User: The target is an N-acetyltransferase from Deinococcus.

Target sequence: MTDPFPYTFRLANMNDLETLATHRYEMFSDMGLKEKVDLEAMREAFVPWVKAQMQAETYLTFFAQKEGQVVAGAALMLVNWPPGHLDANPMRGYLLNVYTQPENRKKGLARLLVEQVIDECRRRKIRALSLHASEYGRPLYEKLGFQNTNEMRIQLGD

Starting binder: MRRRVFSPEDYELIGALLEEYARRYAERNGRSGVTLEEYLRFWRAFLKTFDENGAEEVIVRFLR

Folding the sequences together gives this model.
């Protein structure tokens, strides 16, 4: 059976700050971090941060909509990075805030949105797009060609 | 060939044109909608045409 694809898309604008913050909150909540992280404090910090990035045109979000309502999103953060072995272009991308509302999952929205981010990177001549994969997102990202790298992280406490 | 960073307004227009094209495509084929694979194929065609030639050529090529 061929299911219809009833979604449309647009970029987020300044009227979407609360939606962006909600997506980030819900994404972390779905990862089981609600009791380990003060997600409300994170939300409060995120709103002014993402507003500034959007004003600077360094944070883009693709939204999927159904019946006029935003139901999913994926963001591209543009980062100035030292030229290196990948190319001389000092611009890199980071994929962030990949989130789909539960009732709209398993419809291909994450794939659609990530492909749109990848296509935007290609148009900008960005040759490196990075992410921090959740357990649930990893199979999709691997199918799209994302690969592990040797990047390492240390948690520095108080 | 001209290349540019797309504004939010550009993406909104691309999305609206794609929605209309997808609707017409489904109707021509006796269906209520398109599949994800069809949508992605149309998205890429629209993106390429819009990038190279602008919105008017998208309309001429796909919506006429």
């Amino acid at each position: 059976m061929t299911d219809p694809f009833p979604y449309t898309f647009r970029l987020a604008n300044m009227n979407d700050l609360e939606t962006l913050a909600t997506h980030r909150y819900e994404m972390f909540s779905d990862m089981g971090l609600k009791e380990k992280v003060d997600l409300e404090a994170m939300r409060e910090a995120f709103v002014p941060w993402v507003k500034a990035q959007m004003q600077a045109e360094t944070y883009l979000t693709f939204f999927a909509q159904k019946e006029g309502q935003v139901v999913a999103g994926a963001a591209l953060m543009l980062v100035n990075w030292p030229p290196g072995h990948l190319d001389a272009n000092p611009m890199r991308g980071y994929l962030l805030n990949v989130y789909t509302q539960p009732e709209n999952r398993k419809k291909g929205l994450a794939r659609l949105l990530v492909e749109q981010v990848i296509d935007e990177c290609r148009r900008r001549k960005i040759r490196a797009l990075s992410l921090h994969a959740s357990e649930y997102g990893r199979p999709l990202y691997e199918k799209l060609g994302f690969q592990n790298t040797n990047e390492m992280r240390i948690q520095l406490g108080d | 060939m001209r290349r540019r960073v797309f504004s939010p307004e550009d993406y909104e227009l691309i999305g609206a044109l794609l929605e209309e094209y997808a609707r017409r495509y489904a109707e021509r084929n006796g269906r209520s909608g398109v599949t994800l694979e069809e949508y992605l194929r149309f998205w890429r065609a629209f993106l390429k045409t819009f990038d190279e030639n602008g919105a008017e050529e998208v309309i001429v090529r796909f919506l006429r």

All structures and binding changes here are computed predictions, not laboratory measurements.

Would L47R+K48E leave the binder binding any differently?

Model: Yes, it is predicted to bind far more weakly. In the binder's second helix, L47 rests against target D119 and R123, while K48 has no stable contact. An arginine might be repelled by R123, but the variant has no reliable placement to confirm that.

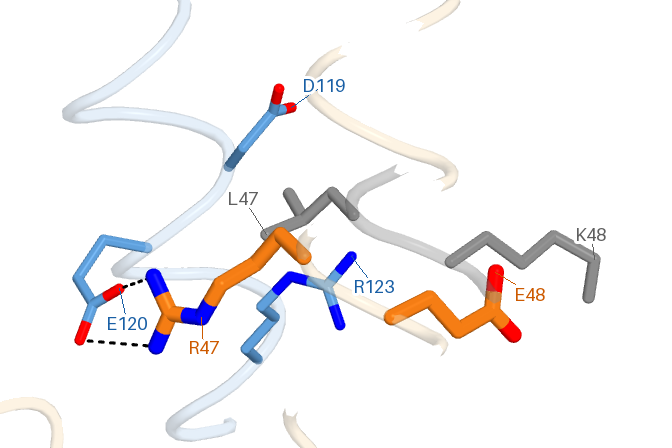
L47R+K48E near target D119, E120 and R123, with old side chains gray, new ones orange and target residues blue. These views use one predicted model apiece and draw its polar contacts as dashes; the text follows the consensus of the predictions, so the two can differ.

User: Does G33V+L36V reduce affinity?

Model: Yes, predicted affinity falls. In the binder's loop, valine at 33 adds packing on target P4, F5 and P6. However, the shorter valine at 36 keeps target F5 but loses G108, and binder W43 and L47 lose contacts with target D119. Those losses may outweigh the gain.

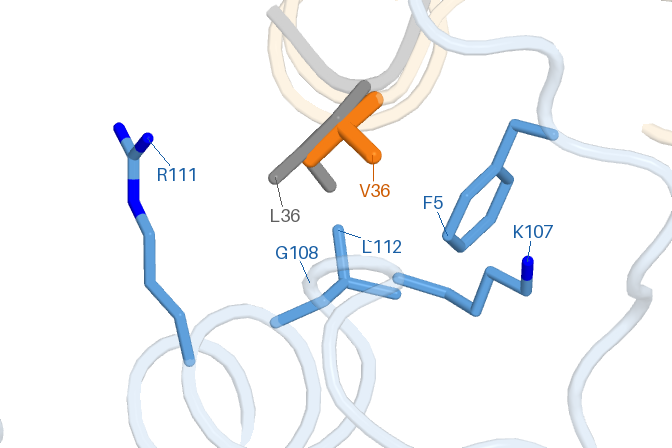
L36V near target F5, G108 and L112.

User: Suppose E19N+R44N were present. Would this become a poorer binder?

Model: Yes, a much poorer one, by prediction, with no dependable pose. Binder E19, in the first helix, lies against target T8. Binder R44 forms salt bridges with target E115 and D119, which a short, neutral asparagine cannot replace.

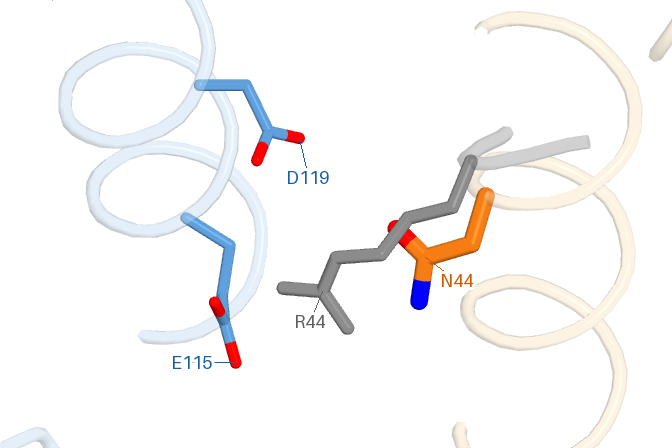
R44N near target E115 and D119.

User: Describe how R4Q+R44N binds compared with the running best.

Model: It is expected to bind far more weakly, again without a clear pose. Binder R4 only grazes target R123. Two large drops sharing R44N suggest that the salt bridges matter, though neither isolates that edit.

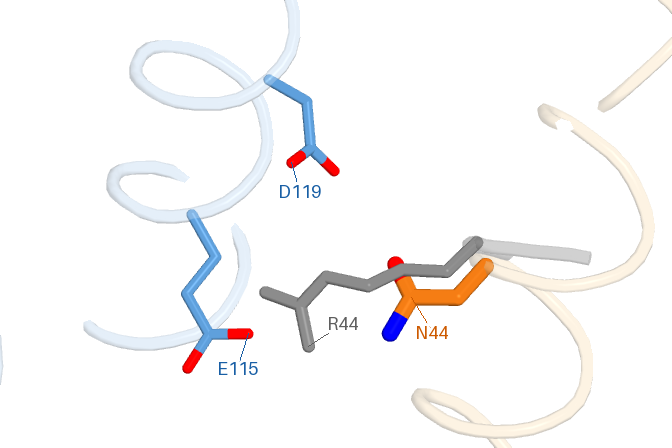
R44N beside target E115 and D119.

User: How does S7R+E37D change affinity?

Model: The prediction is that it lowers it. Binder S7 has no consistent contact, while E37 pairs with target R111. Aspartate keeps the charge but may fall short of that partner; the pose is too uncertain to tell.

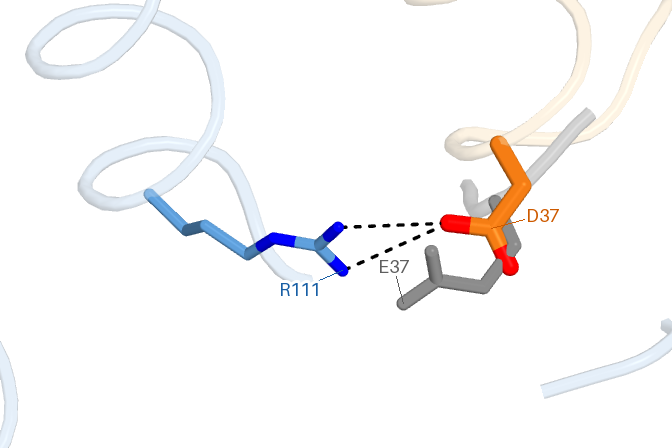
E37D near target R111.

User: Is binding impaired by W43T+R44H?

Model: Yes, predicted binding is severely impaired, and no clear pose emerges. Binder W43 covers target F9 and Q116 and hydrogen-bonds to D119. Threonine offers much less surface, and a mostly neutral histidine is unlikely to replace the salt bridges of binder R44.

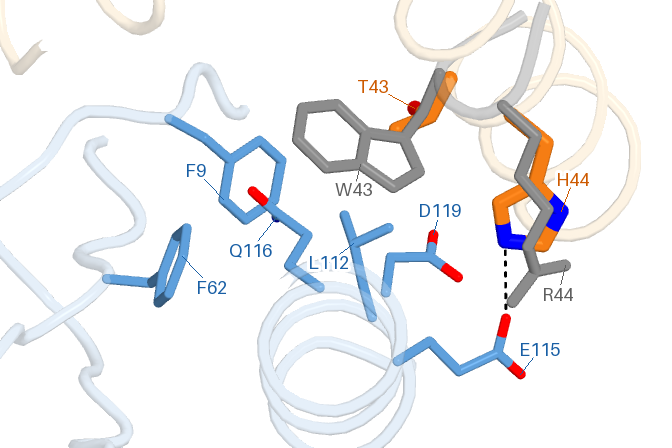
W43T+R44H near target F9, E115, Q116 and D119.

User: Would Y39A+D51W make any difference to binding?

Model: Yes, modelled binding is much weaker, with placement uncertain. Binder Y39 sits on a hydrophobic patch of target F5, F9 and L112, and D51 pairs with target R123. Losing the ring, the charge or both could be responsible.

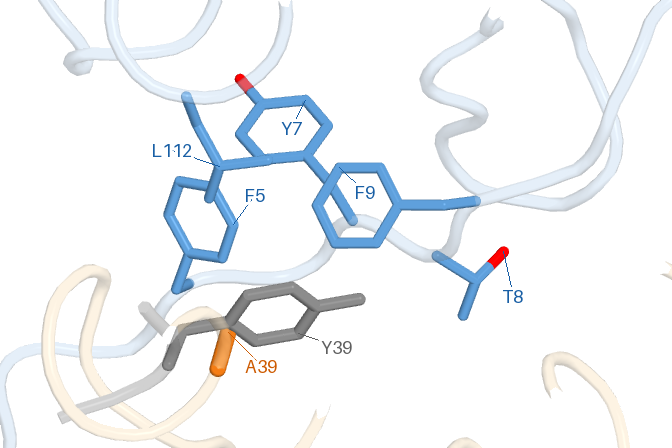
Y39A near target F5, F9 and L112.

User: Does E37M+L47I reduce affinity?

Model: Yes, computed affinity drops. Methionine cannot keep the binder's salt bridge to target R111, and isoleucine reshapes the side chain facing target D119 and R123. Without a trustworthy pose, the cause stays open.

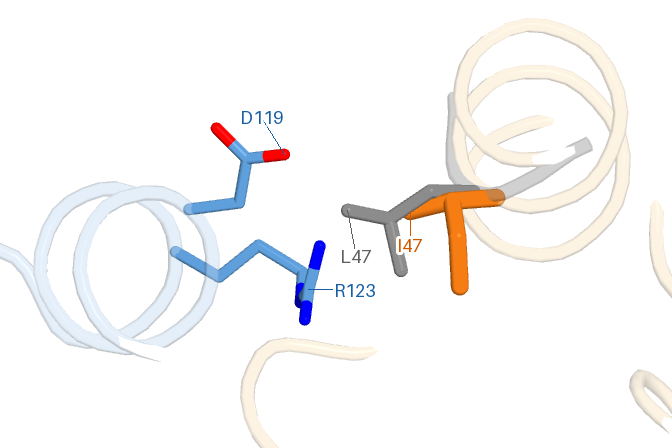
L47I near target D119 and R123.

User: Suppose V5I+G15F were present. Would the binder be poorer?

Model: No, it is predicted to be better, and this variant becomes the running best. Binder G15, in the first helix, hardly reaches target F9, whereas phenylalanine lies against F9, R10 and F62. Binder I5 meets target R124 just as valine does. The new ring probably supplies the gain, although binder P8 loses its packing on target L11, and W43 on target F9.

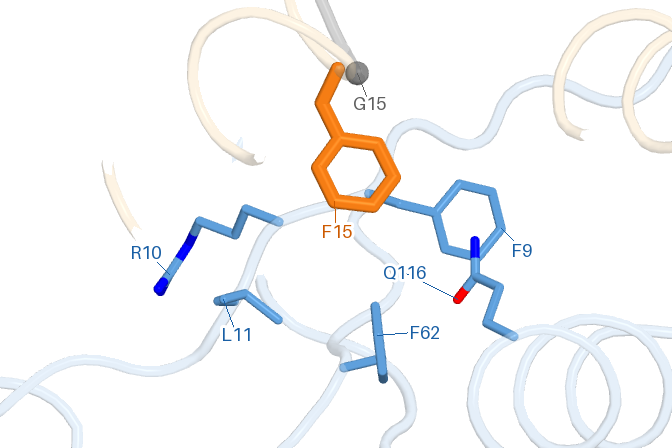
G15F near target F9, R10 and F62.

User: Describe how S32E+G33E compares with the running best.

Model: Predicted binding is about the same, so neither edit is kept. Both binder loop residues originally just brush target P4. E32 finds no lasting partner, while E33 lies along target P4, F5 and P6. Extra contact here seems to bring little.

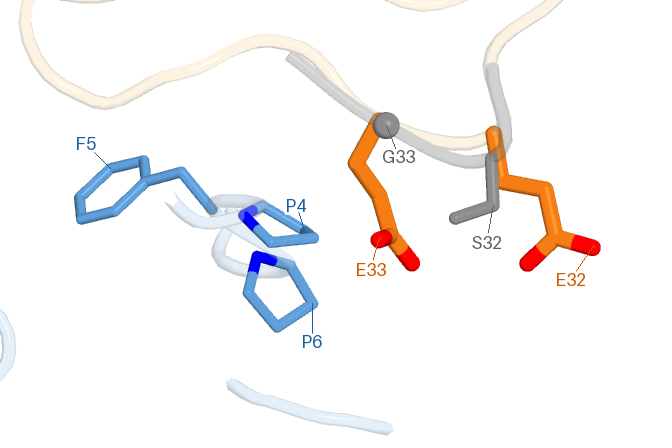
S32E+G33E near target P4, F5 and P6.

User: How does P8R+E12N change affinity?

Model: It is expected to leave it essentially unchanged, and the running best stands. In the binder's first helix, R8 reaches target L11 and N13, and N12 hydrogen-bonds to the backbone of target L11. The old residues make little contact, but the new contacts yield no apparent benefit.

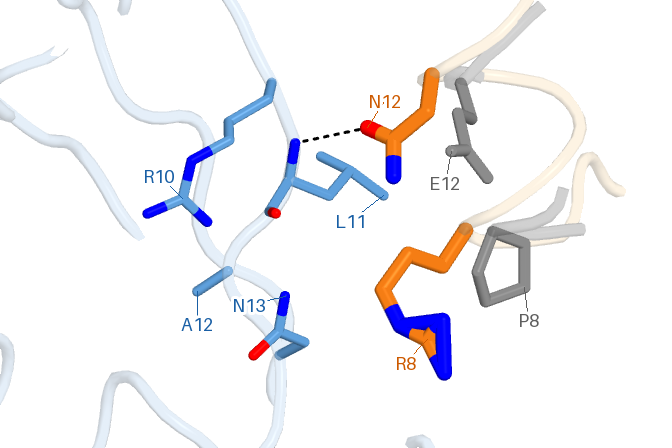
P8R+E12N near target L11 and N13.

User: Is binding impaired by I5V+F15I?

Model: Yes, greatly, according to the prediction. Binder V5 still meets target R124. I15 keeps target F9 and R10 but misses F62, suggesting that a branched side chain cannot stand in for the longer, flat ring.

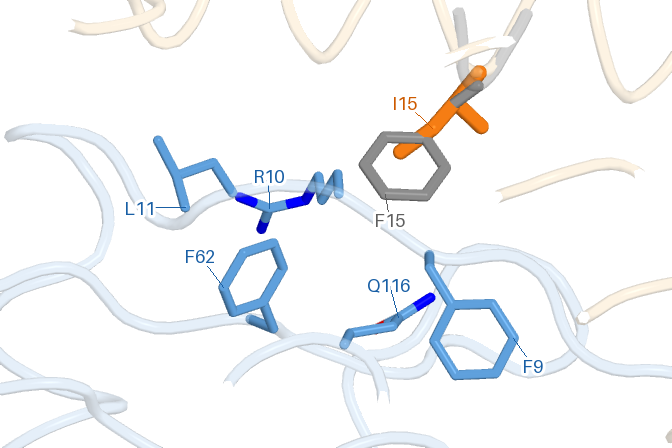
F15I near target F9, R10 and F62.

User: Would Y11I+G33K bind any differently?

Model: Yes, far more weakly in the model, and in a different pose. Binder Y11 nestles against target L11 and F62 and hydrogen-bonds to E120. I11 instead ends up by target K106 and K107, with binder K33 near the like-charged target R122. The tyrosine may anchor the original arrangement.

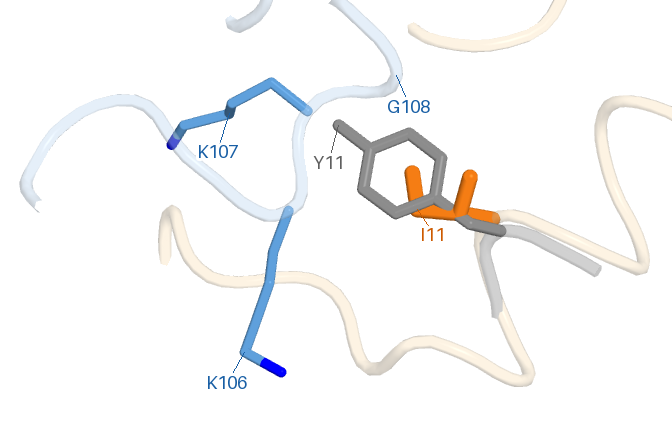
Y11I near target K106, K107 and G108, with the old binder laid onto the new pose.

User: Does F15S+L36F reduce affinity?

Model: Yes, predicted affinity falls sharply, leaving no convincing pose. Serine removes the binder's ring from target F9, R10 and F62, while phenylalanine at 36 may crowd the space by target F5 and G108.

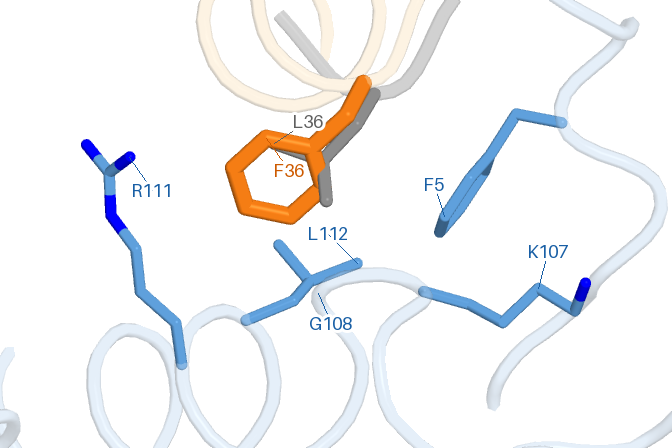
L36F near target F5, G108 and L112.

User: Suppose Y39M+L47V were present. Would the binder be poorer?

Model: No, the prediction is a better one, and both edits join the running best. Binder M39 keeps target F5, F9 and L112, perhaps fitting them more flexibly than tyrosine. V47 largely withdraws from target D119, and binder D51 gains packing on target R123. Yet binder W43 and R44 lose their polar bonds to target D119, and R44 trades one positive target neighbor, R122, for another, R111. The contacts do not clearly explain the gain.

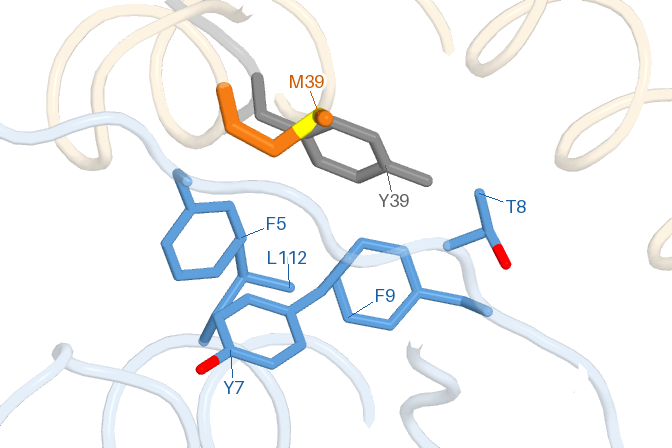
Y39M near target F5, F9 and L112.

User: Describe how F15Y+E37P compares with the running best.

Model: It is modelled as binding more weakly. Binder F15 now also reaches target Q116; tyrosine hydrogen-bonds to that residue but loses F62. Proline removes the binder's salt bridge to target R111 and may disturb the second helix, where M39 slips off target F9. Either edit could contribute.

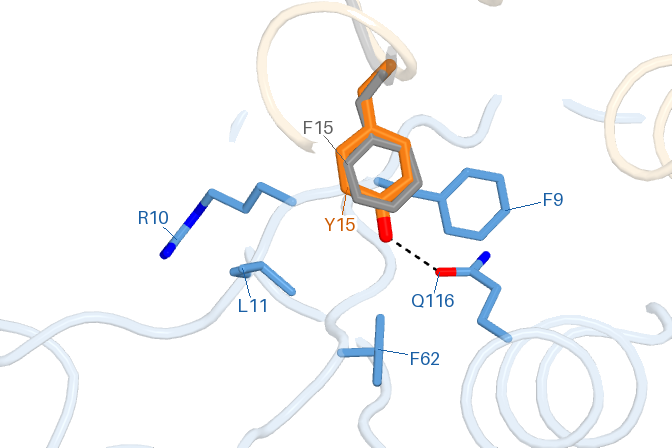
F15Y near target F9, R10, F62 and Q116.

User: How does F15Y+E19F change affinity?

Model: It is predicted to lower it greatly. Binder Y15 again bonds to target Q116 and loses F62, while F19 adds target F9 to its T8 contact. Despite new hydrogen bonds elsewhere, binder M39 leaves target F9 and D51 loses its salt bridge to target R123. The recurring losses suggest that the added hydroxyl at 15 upsets hydrophobic packing.

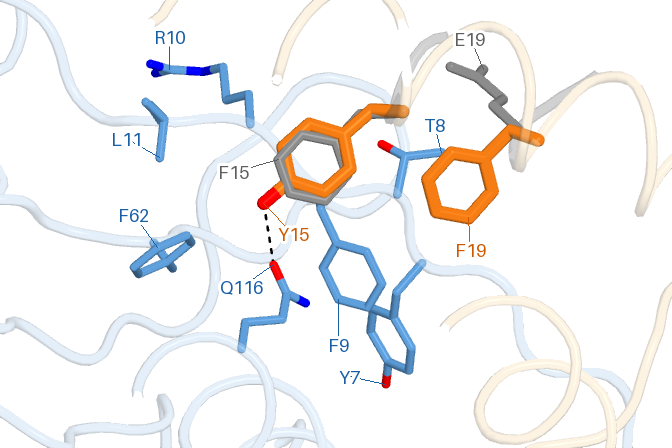
F15Y+E19F near target T8, F9, F62 and Q116.

User: Which design is best overall?

Model: It is V5I+G15F+Y39M+L47V, which has a confidently modelled interface and is predicted to bind far better than the start.

Its sequence is: MRRRIFSPEDYELIFALLEEYARRYAERNGRSGVTLEEMLRFWRAFVKTFDENGAEEVIVRFLR

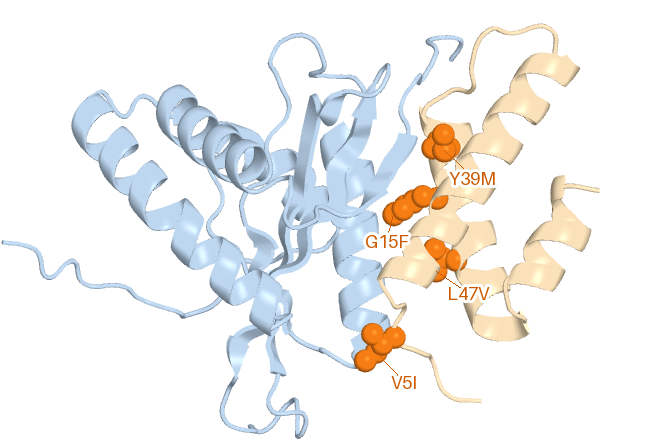
The whole final complex, with the target pale blue, the binder pale orange and side chains that differ from the start as orange spheres.

User: What does this target want from a binder?

Model: The predictions favor hydrophobic cover of the target's strands and neighboring helix. That means phenylalanine at binder 15 against target F9, R10 and F62, and tyrosine at 11 against target L11, F62 and E120. The binder's second helix contributes L36, M39, L40 and W43 across target F5, L112 and Q116. Around these, the predictions favor complementary charges: binder E37 with target R111, R44 with target E115, and D51 with target R123.

They disfavor variants that shrink the rings at binder 11 or 43, replace F15 or L36, or disturb those salt bridges, while extra contacts at 8, 12 and 33 show no benefit. Because the edits come in pairs, each single-position preference remains an inference.